# Side-chain swaps in a nanobody against PilH

The target was the twitching motility response regulator PilH from Breoghania: MATALIVDDDPDWLTLIEIVLGKEGMGTMKCTEGRGAFDVARMEHPDLIILDVFMPGVDGFQLLWQLQNTPETKEIPIVMVSSRDSVMDVSWGERLGAFTYISKNAPFKELAPLLAEAASAALSAAAQDRMSDAG

The starting binder was a nanobody of 119 residues: EVQLVESGGGVVQPGGSLRLSCAASGSIRDMDILAWYRQAPGKQRELVALIIDEDYIGSADSVKGRFTISRVNAKDTVYLQMNSLRPEDTALYYCYMNRETGSSSDQYWGQGTLVTVSS

The two are predicted to dock like this:
Amino acid sequence: MATALIVDDDPDWLTLIEIVLGKEGMGTMKCTEGRGAFDVARMEHPDLIILDVFMPGVDGFQLLWQLQNTPETKEIPIVMVSSRDSVMDVSWGERLGAFTYISKNAPFKELAPLLAEAASAALSAAAQDRMSDAG
Amino acid sequence: EVQLVESGGGVVQPGGSLRLSCAASGSIRDMDILAWYRQAPGKQRELVALIIDEDYIGSADSVKGRFTISRVNAKDTVYLQMNSLRPEDTALYYCYMNRETGSSSDQYWGQGTLVTVSS
Repeated sequence: MATALIVDDDPDWLTLIEIVLGKEGMGTMKCTEGRGAFDVARMEHPDLIILDVFMPGVDGFQLLWQLQNTPETKEIPIVMVSSRDSVMDVSWGERLGAFTYISKNAPFKELAPLLAEAASAALSAAAQDRMSDAG
Repeated sequence: EVQLVESGGGVVQPGGSLRLSCAASGSIRDMDILAWYRQAPGKQRELVALIIDEDYIGSADSVKGRFTISRVNAKDTVYLQMNSLRPEDTALYYCYMNRETGSSSDQYWGQGTLVTVSS
């Protein structure tokens, strides 16, 4: 069973994302404080990270960069889910290595299947990369 | 306009059960989101349980395995079955419903029903 780390300071979003991923058969870990999220990712080795940009005291783009530039975590696919959804914000997240970027501004009935599809695609792509690169 | 009236709150001992009801003044069949929220004194309102369409149903970690949301469309009513109640579940519980209509979104809130869990 694949496990996702959800990093978001909004407990309602944590609950919503968990419900969506749970229907897809995923376990979840939740981090309400972005400050500790890097250490949780290193220690727990989640199969996927769902990451918000706007969190108190933590820049989600900086955290994305840190995860992608650390050997222990760089292979973990990251799906951004954020209310910051300008073309520039989305482009920046993708350039920093996010697998995809989903707007929180979409209606829930559209966001839920988008998140489910993105999570499944990220896990599949990561599994294919491991098969291609593993000796 | 849809009005929501919650009922079923009360005082209960730890480990007890309650069933909350949310009666709508109109049809709930076309609602996109049905939910229960709660607010304890001095805390922010938080999501407790949620139904999106008929595809996504679940509850927050703090109540997972203990609380279950359900709907009966024929009665235009949403329920929250609360089992194994704990003192930290003490709060005012609100019913919420959302309907997307073209480019607009209608949101409906009840006035709340109080649940007190004390020994």

All structures and outcomes here were computed, and none was tested by experiment. Numbering runs sequentially along each chain, not by an antibody scheme, and residues belong to the binder unless assigned to the target.

The site was mostly helical, with nonpolar target residues such as Ile19, Val20, Phe108 and Ala112 alongside charged ones. In the starting model, CDR1 placed Ile33 against target Phe108 and paired Asp32 with target Lys109. CDR2 set Leu50 against target Ile19 and Tyr56 against target Val20, Lys23 and Ala112. Glu100 in CDR3 and several framework residues completed the interface. Each trial was compared with its parent, the best design up to that point.

## Trial 1: Leu34Ile, Asn98Ile and Thr101Arg

With Leu34Ile in CDR1 and Asn98Ile and Thr101Arg in CDR3, the predicted grip on the target was about as tight as before. Ile98 gained a nonpolar contact with target Phe108, while positions 34 and 101 stayed out of steady contact. Elsewhere Ile52 reached target Leu16 and Ala112, but Ala60 left target Thr15. Such gains and losses may have cancelled, and the swaps were not kept.

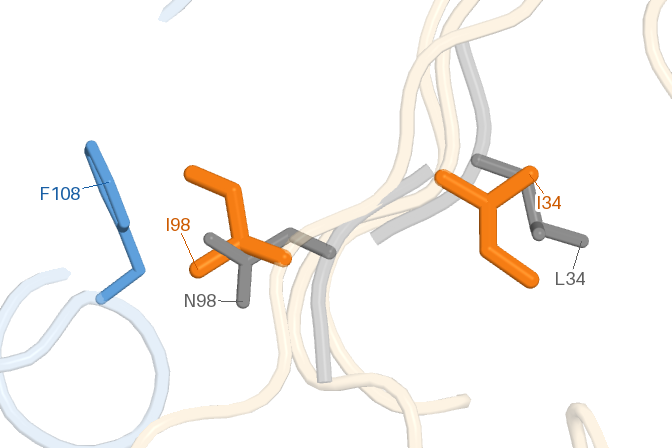
Asn98Ile and Leu34Ile are shown with target Phe108, with old side chains in gray, new ones in orange and target residues in blue. These views use one predicted model apiece and draw its polar contacts as dashes; the text goes by what most predictions agree on, which may be fewer bonds.

## Trial 2: Gly58Ser

Introduced into the parent, Gly58Ser produced a large loss in predicted binding. Gly58 in CDR2 had only grazed target Ile19, yet the serine variant could not be placed reliably on the target. Glycine fits tight spaces and allows unusual backbone angles, and either property may have mattered here.

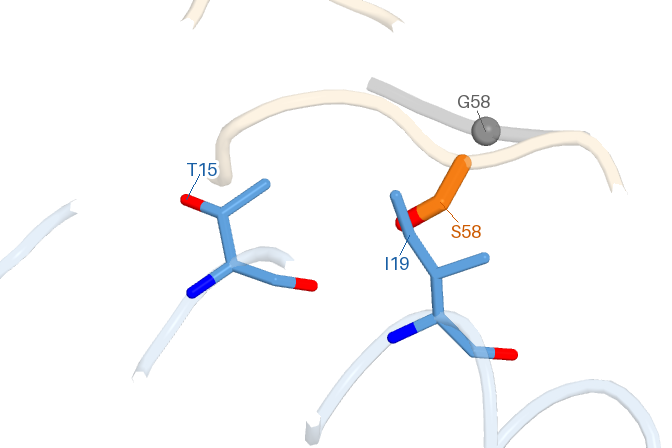
Gly58Ser is laid onto the parent's pose beside target Thr15 and Ile19.

## Trial 3: Ile33Phe, Tyr56Val and Gly58Pro

Modelled binding after Ile33Phe, Tyr56Val and Gly58Pro moved sharply downward. No dependable pose remained to show what became of the contacts of Ile33 with target Phe108, or of Tyr56 with target Val20, Lys23 and Ala112. Valine has much less reach than tyrosine, and proline restricts the backbone, but no one swap could be blamed.

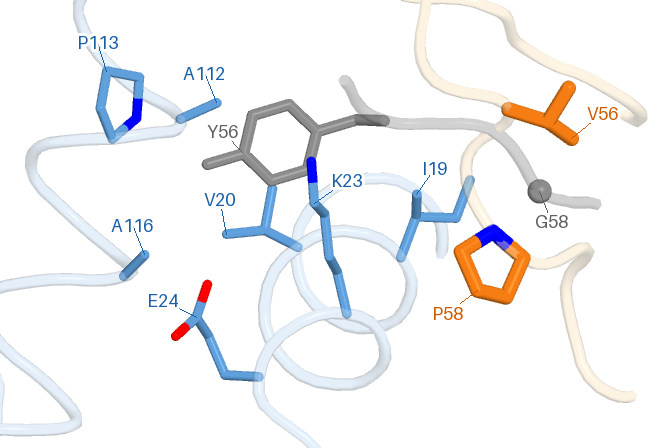
Tyr56Val and Gly58Pro are laid onto the parent's pose near target Ile19, Val20, Lys23 and Ala112.

## Trial 4: Arg99Lys, Glu100Gln and Gln107Glu

Predicted binding after the CDR3 swaps Arg99Lys, Glu100Gln and Gln107Glu remained comparable. Glu100 had rested against target Pro107 and Lys109, and the neutral glutamine kept only the proline contact. Binder positions 99 and 107 made no lasting contact in either form. The charge at position 100 therefore seemed dispensable, and the starting design remained the parent.

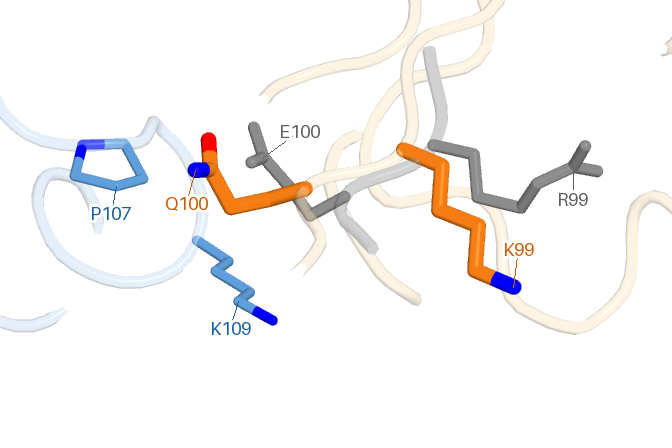
Glu100Gln and Arg99Lys are shown with target Pro107 and Lys109.

## Trial 5: Ile33Leu

The Ile33Leu variant's predicted grip was far tighter than before. Both isomers lay against target Phe108 from CDR1, but with leucine present, Leu50 reached target Leu16 and Ile52 reached target Leu16 and Phe108. The salt bridge from Asp32 to target Lys109 was lost, as was some framework packing.

Leucine branches one carbon farther from the backbone than isoleucine, which may have let the neighbouring nonpolar side chains settle together. This variant became the parent.

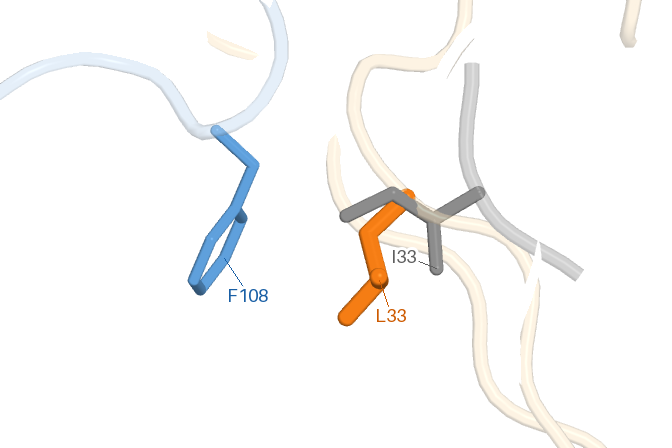
Ile33Leu is shown with target Phe108.

## Trial 6: Leu34Ile, Arg99Lys and Gln107Lys

Introduced together, Leu34Ile in CDR1 and Arg99Lys and Gln107Lys in CDR3 produced a gain in predicted binding. None of these positions held a steady target contact before or after. However, Asp32 now lay against target Pro107 and hydrogen-bonded to the backbone of target Phe108 and Lys109. It stopped packing against that lysine, and Asn98 eased away from target Phe108.

The effect was probably indirect, perhaps through loop shape, and could not be assigned to one swap. All three were carried forward in the new parent.

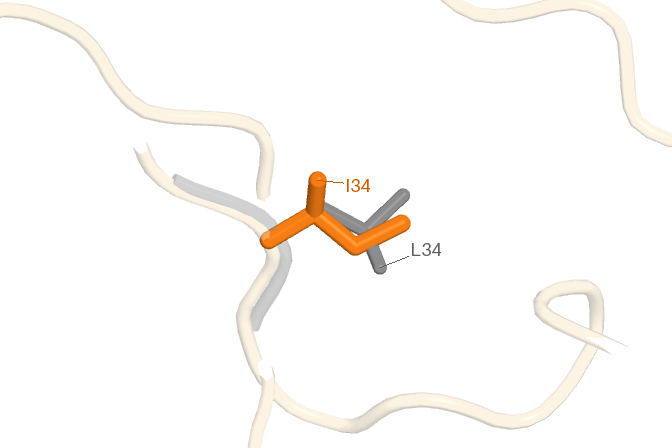
Leu34Ile is shown with no target residue near enough to draw.

## Trial 7: Ile57Thr

Computed binding after Ile57Thr fell far below the parent's. Either residue at this CDR2 position only brushed target Ile19. Farther away, Asp32 lost its packing against target Pro107 and Phe108 and its hydrogen bond to the latter's backbone. New contacts from Tyr37 to target Asp12 and from Asn98 to target Phe108 apparently did not compensate. The smaller, polar threonine may have altered how the loops sat.

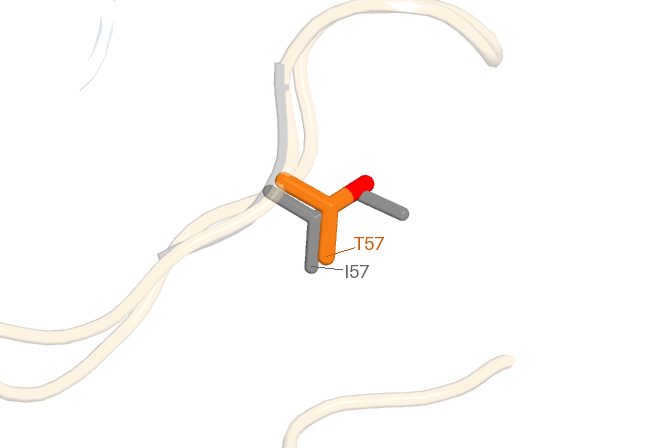
Ile57Thr is shown with no target residue within drawing range.

## Trial 8: Ser59Gly

Predicted binding after Ser59Gly deteriorated greatly. Ser59 in CDR2 had lightly touched target Glu18 and Ile19, and glycine kept only the touch on the isoleucine. So small a change in contacts did not explain the result, although added backbone flexibility was one possible cause.

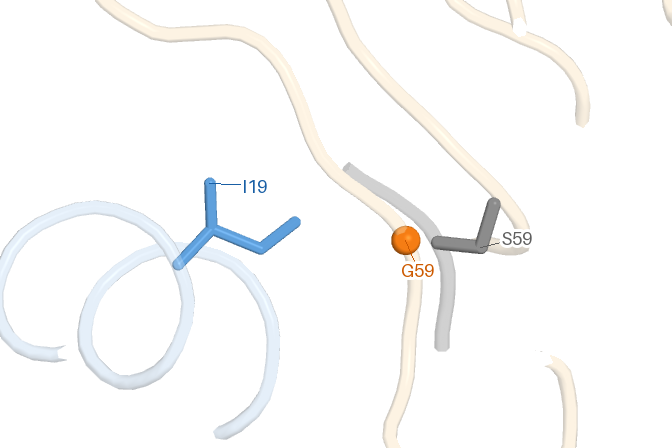
Ser59Gly is shown with target Ile19.

## Trial 9: Asp32Gly, Ile52Tyr and Tyr56Leu

With Asp32Gly, Ile52Tyr and Tyr56Leu, the modelled grip was far looser than before, and no trustworthy pose emerged. Glycine removed the CDR1 carboxylate that had been available to the target backbone. In CDR2, tyrosine added bulk where Ile52 had fitted among target Leu16, Phe108, Lys109 and Ala112, while leucine removed the ring at position 56. Any of these could have contributed.

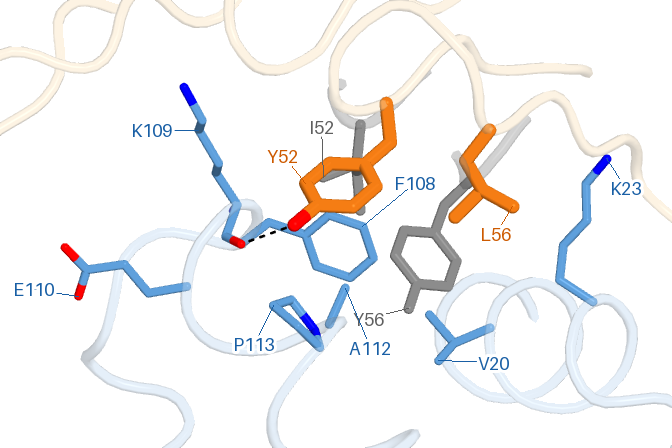
Ile52Tyr and Tyr56Leu are shown with target Val20, Lys23, Phe108, Lys109 and Ala112.

## Trial 10: Arg29Ala, Leu33Phe and Asn98Leu

Placed in the parent, Arg29Ala, Leu33Phe and Asn98Leu produced a large loss in computed binding. In CDR1, Ala29 lost the arginine's faint contact with target Lys109. Phe33 still met target Phe108, which Leu98 only skimmed, as asparagine had. Asp32 returned to its salt bridge with target Lys109 and gave up its contacts with target Pro107 and Phe108. The larger ring at position 33 might have displaced CDR1, but it was not tested alone.

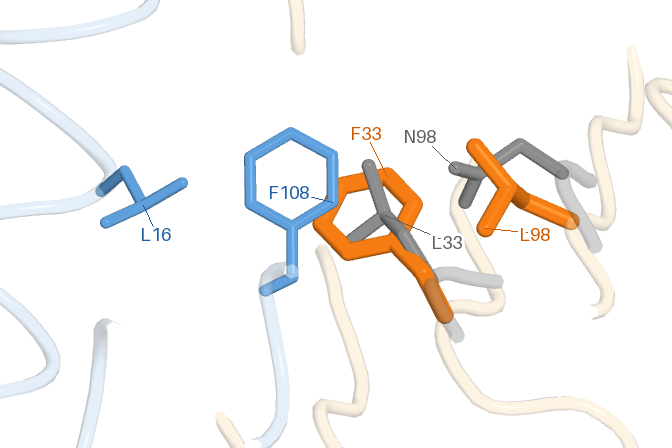
Leu33Phe and Asn98Leu are shown with target Leu16 and Phe108.

## Trial 11: Met31Thr, Asp55Glu and Tyr56Glu

In the model, binding after Met31Thr, Asp55Glu and Tyr56Glu dropped steeply. In the parent, the CDR1 backbone at Met31 had hydrogen-bonded to target Lys109, and Asp55 in CDR2 had just reached target Lys23. The variant had no reliable placement to compare. Glutamate seemed a poor match for target Val20, Ala112 and Pro113, the nonpolar surface under Tyr56, though the other swaps may also have mattered.

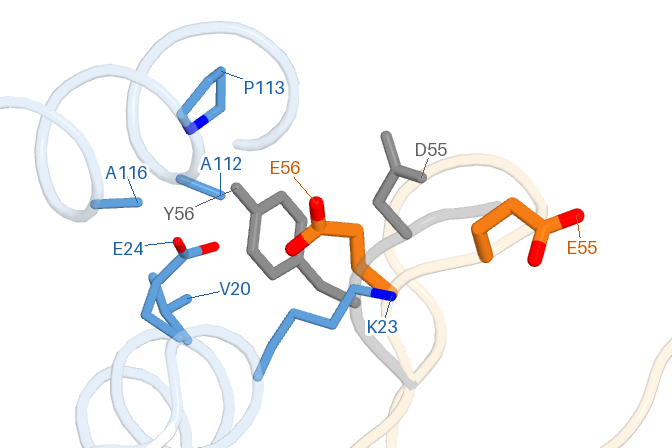
Tyr56Glu and Asp55Glu are laid onto the parent's pose near target Val20, Lys23, Ala112 and Pro113.

## Trial 12: Arg29Gln, Asp55Thr and Ile57Val

Expected binding after Arg29Gln, Asp55Thr and Ile57Val stayed about level. Gln29 lost the marginal contact with target Lys109, Thr55 settled against target Lys23, and Val57 grazed target Ile19 as isoleucine had. Valine resembles threonine in shape, so the contrast with Ile57Thr suggested that nonpolar character mattered more than size at position 57. The parent was retained.

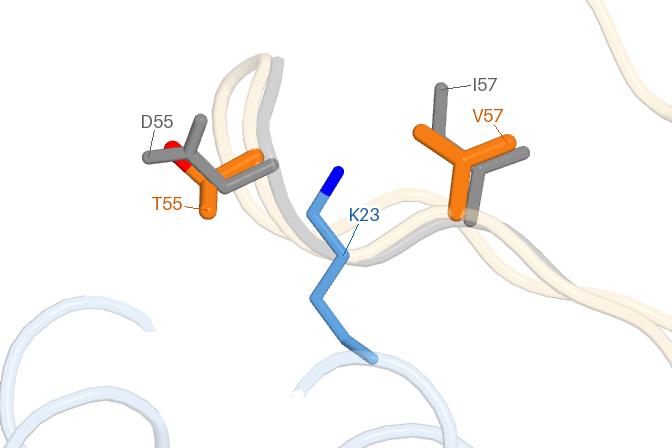
Asp55Thr and Ile57Val are shown with target Lys23.

## Trial 13: Asp32Phe, Tyr56Ser and Ile57Trp

The variant carrying Asp32Phe, Tyr56Ser and Ile57Trp had a much looser predicted grip, and its position on the target was uncertain. A phenylalanine side chain cannot hydrogen-bond to the backbone of target Phe108 and Lys109, and serine cannot span the surface that Tyr56 covered. Tryptophan also added considerable bulk to CDR2. These possible causes could not be separated.

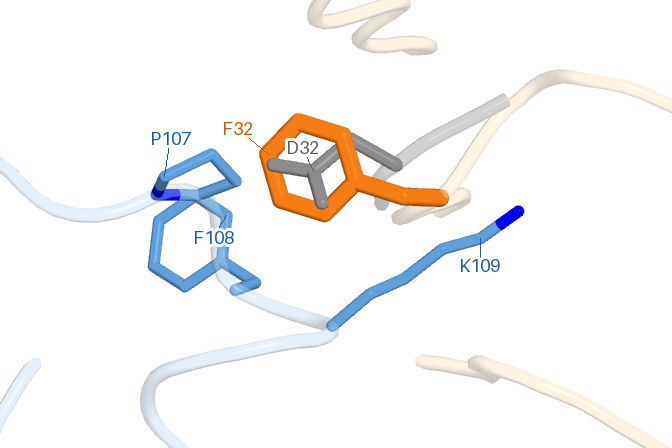
Asp32Phe is laid onto the parent's pose beside target Pro107, Phe108 and Lys109.

## Trial 14: Asp53Trp

On its own, Asp53Trp produced a large loss in predicted binding. Asp53 in CDR2 had formed a salt bridge with target Lys109, and tryptophan still lay against that lysine but could not pair with its charge. Asp32 also lost its contact with target Pro107 and its hydrogen bonds to the target backbone. The missing charge, the added bulk or both probably disturbed this polar cluster.

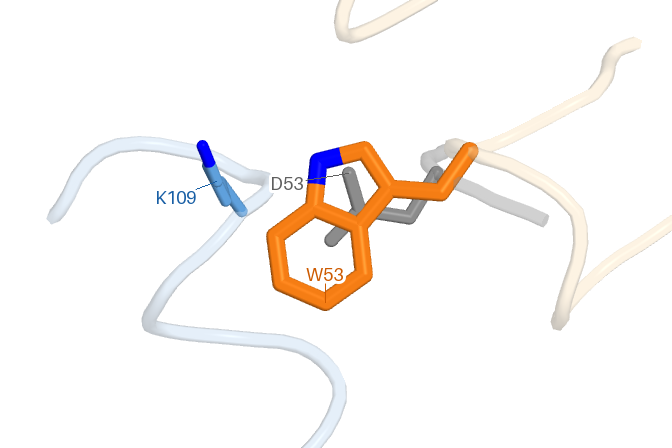
Asp53Trp is shown with target Lys109.

## Trial 15: Ile52Val, Tyr56Phe and Gly58Gln

Modelled binding after the CDR2 swaps Ile52Val, Tyr56Phe and Gly58Gln moved far downward, and the nanobody adopted a different pose. Val52 kept target Leu16 but exchanged target Phe108, Lys109 and Ala112 for target Ile19. Phe56 also moved onto that isoleucine, while Gln58 had no stable contact. The result agreed with a need for glycine at position 58 without isolating it.

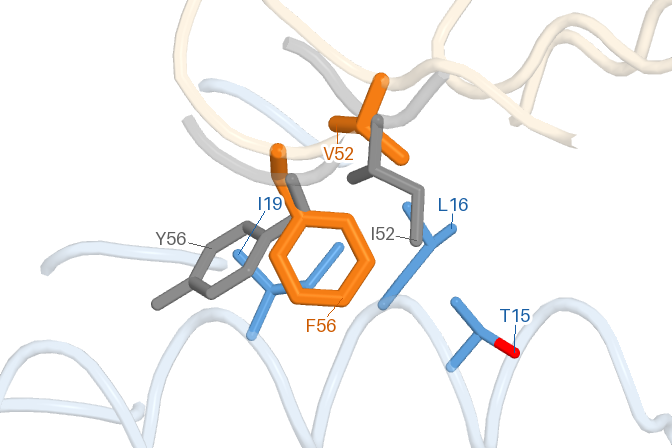
Tyr56Phe and Ile52Val are shown near target Thr15, Leu16 and Ile19, with the parent laid onto the new pose.

## Trial 16: Met31Ile, Tyr56Phe and Gly102Asp

Computed binding after Met31Ile, Tyr56Phe and Gly102Asp deteriorated severely. Phe56 kept the tyrosine's partners and added target Ala116, and position 102 in CDR3 remained without steady contact. Ile31, however, lost the backbone hydrogen bond to target Lys109, and Asp32 let go of target Pro107 and Phe108. This pointed toward a disturbed CDR1, although a cost from losing the tyrosine hydroxyl could not be excluded.

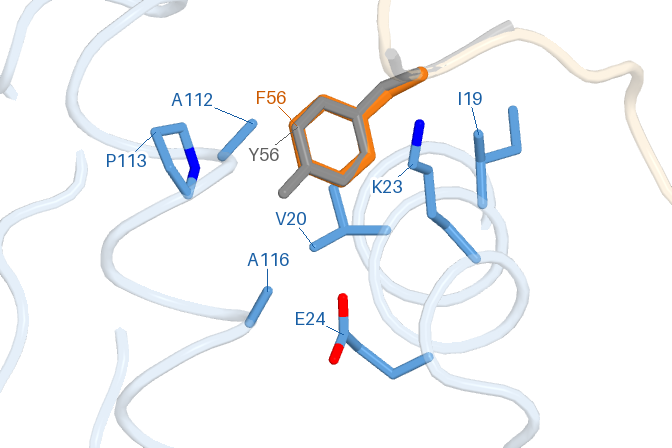
Tyr56Phe is shown with target Val20, Lys23, Ala112, Pro113 and Ala116.

## Trial 17: Tyr56Arg, Asn98Gln and Glu100Gln

With Tyr56Arg, Asn98Gln and Glu100Gln, the predicted grip was far weaker than the parent's. No convincing pose was found. In the parent, Asn98 had brushed target Phe108 and Glu100 had met target Pro107, a contact that glutamine preserved in trial 4. Arginine was a plausible suspect, since it put a positive charge where a ring had lain on a largely nonpolar patch beside target Lys23.

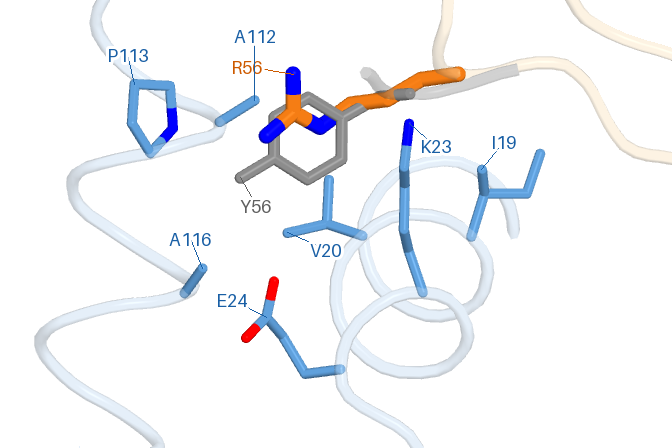
Tyr56Arg is shown with target Val20, Lys23, Glu24, Ala112 and Pro113.

## Trial 18: Asn98Gln

Introduced alone, Asn98Gln produced no net change in predicted binding and was not kept. The longer CDR3 side chain turned a slight touch on target Phe108 into fuller packing, but as in trial 1, the added contact came with no overall benefit. Its tolerance here strengthened the suspicion of Tyr56Arg in the preceding trial.

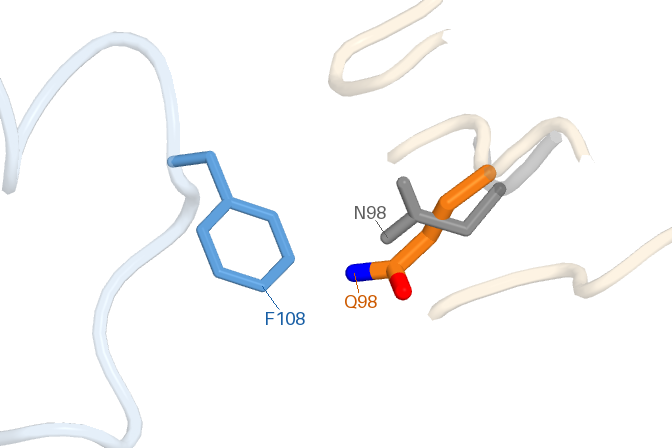
Asn98Gln is shown with target Phe108.

## The design with Ile33Leu, Leu34Ile, Arg99Lys and Gln107Lys

The best design came from trial 6 and was predicted to bind far better than the start: EVQLVESGGGVVQPGGSLRLSCAASGSIRDMDLIAWYRQAPGKQRELVALIIDEDYIGSADSVKGRFTISRVNAKDTVYLQMNSLRPEDTALYYCYMNKETGSSSDKYWGQGTLVTVSS

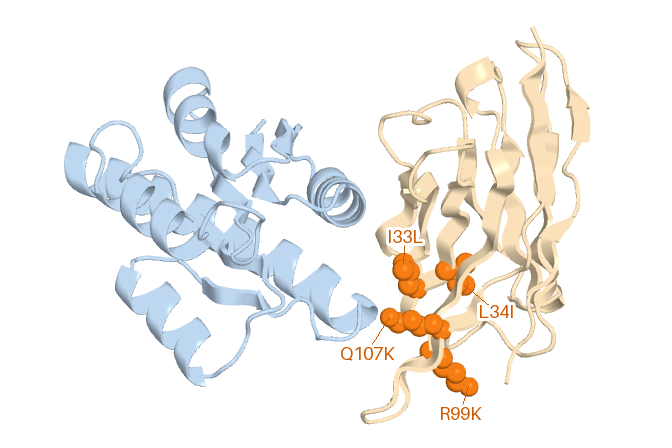
The final complex is shown with the target in pale blue, the binder in pale orange and the side chains that differ from the start as orange spheres.

## What PilH wants from a binder

The predictions favored a closely fitted aliphatic centre, with Leu33 on target Phe108, Leu50 on target Leu16 and Ile19, and Ile52 among target Leu16, Phe108 and Ala112. Leucine at position 33 was the only gain traced to a single swap. Tyr56 covered target Val20, Lys23, Ala112 and Pro113. Every variant that replaced it fared far worse, though each carried other swaps too.

Around this centre, the predictions favored small acidic side chains, with Asp32 at the backbone of target Phe108 and Lys109 and Asp53 paired with that lysine. The Met31 backbone bonded to the same target residue. The Asp32 hydrogen bonds appeared when Ile34, Lys99 and Lys107 arrived together. The framework added Leu47 against target Asp12 and Thr15, and salt bridges from Asp61 to target Lys30 and from Lys64 to target Glu18, although these positions were never varied.

The predictions also favored keeping a nonpolar residue at position 57, glycine at 58 and serine at 59, despite their slight contact with the target. They argued against tryptophan at 53 and, less directly, against aromatic bulk at 32, 33 or 52 and a short or charged side chain at 56. Extra packing from position 98 brought no predicted advantage.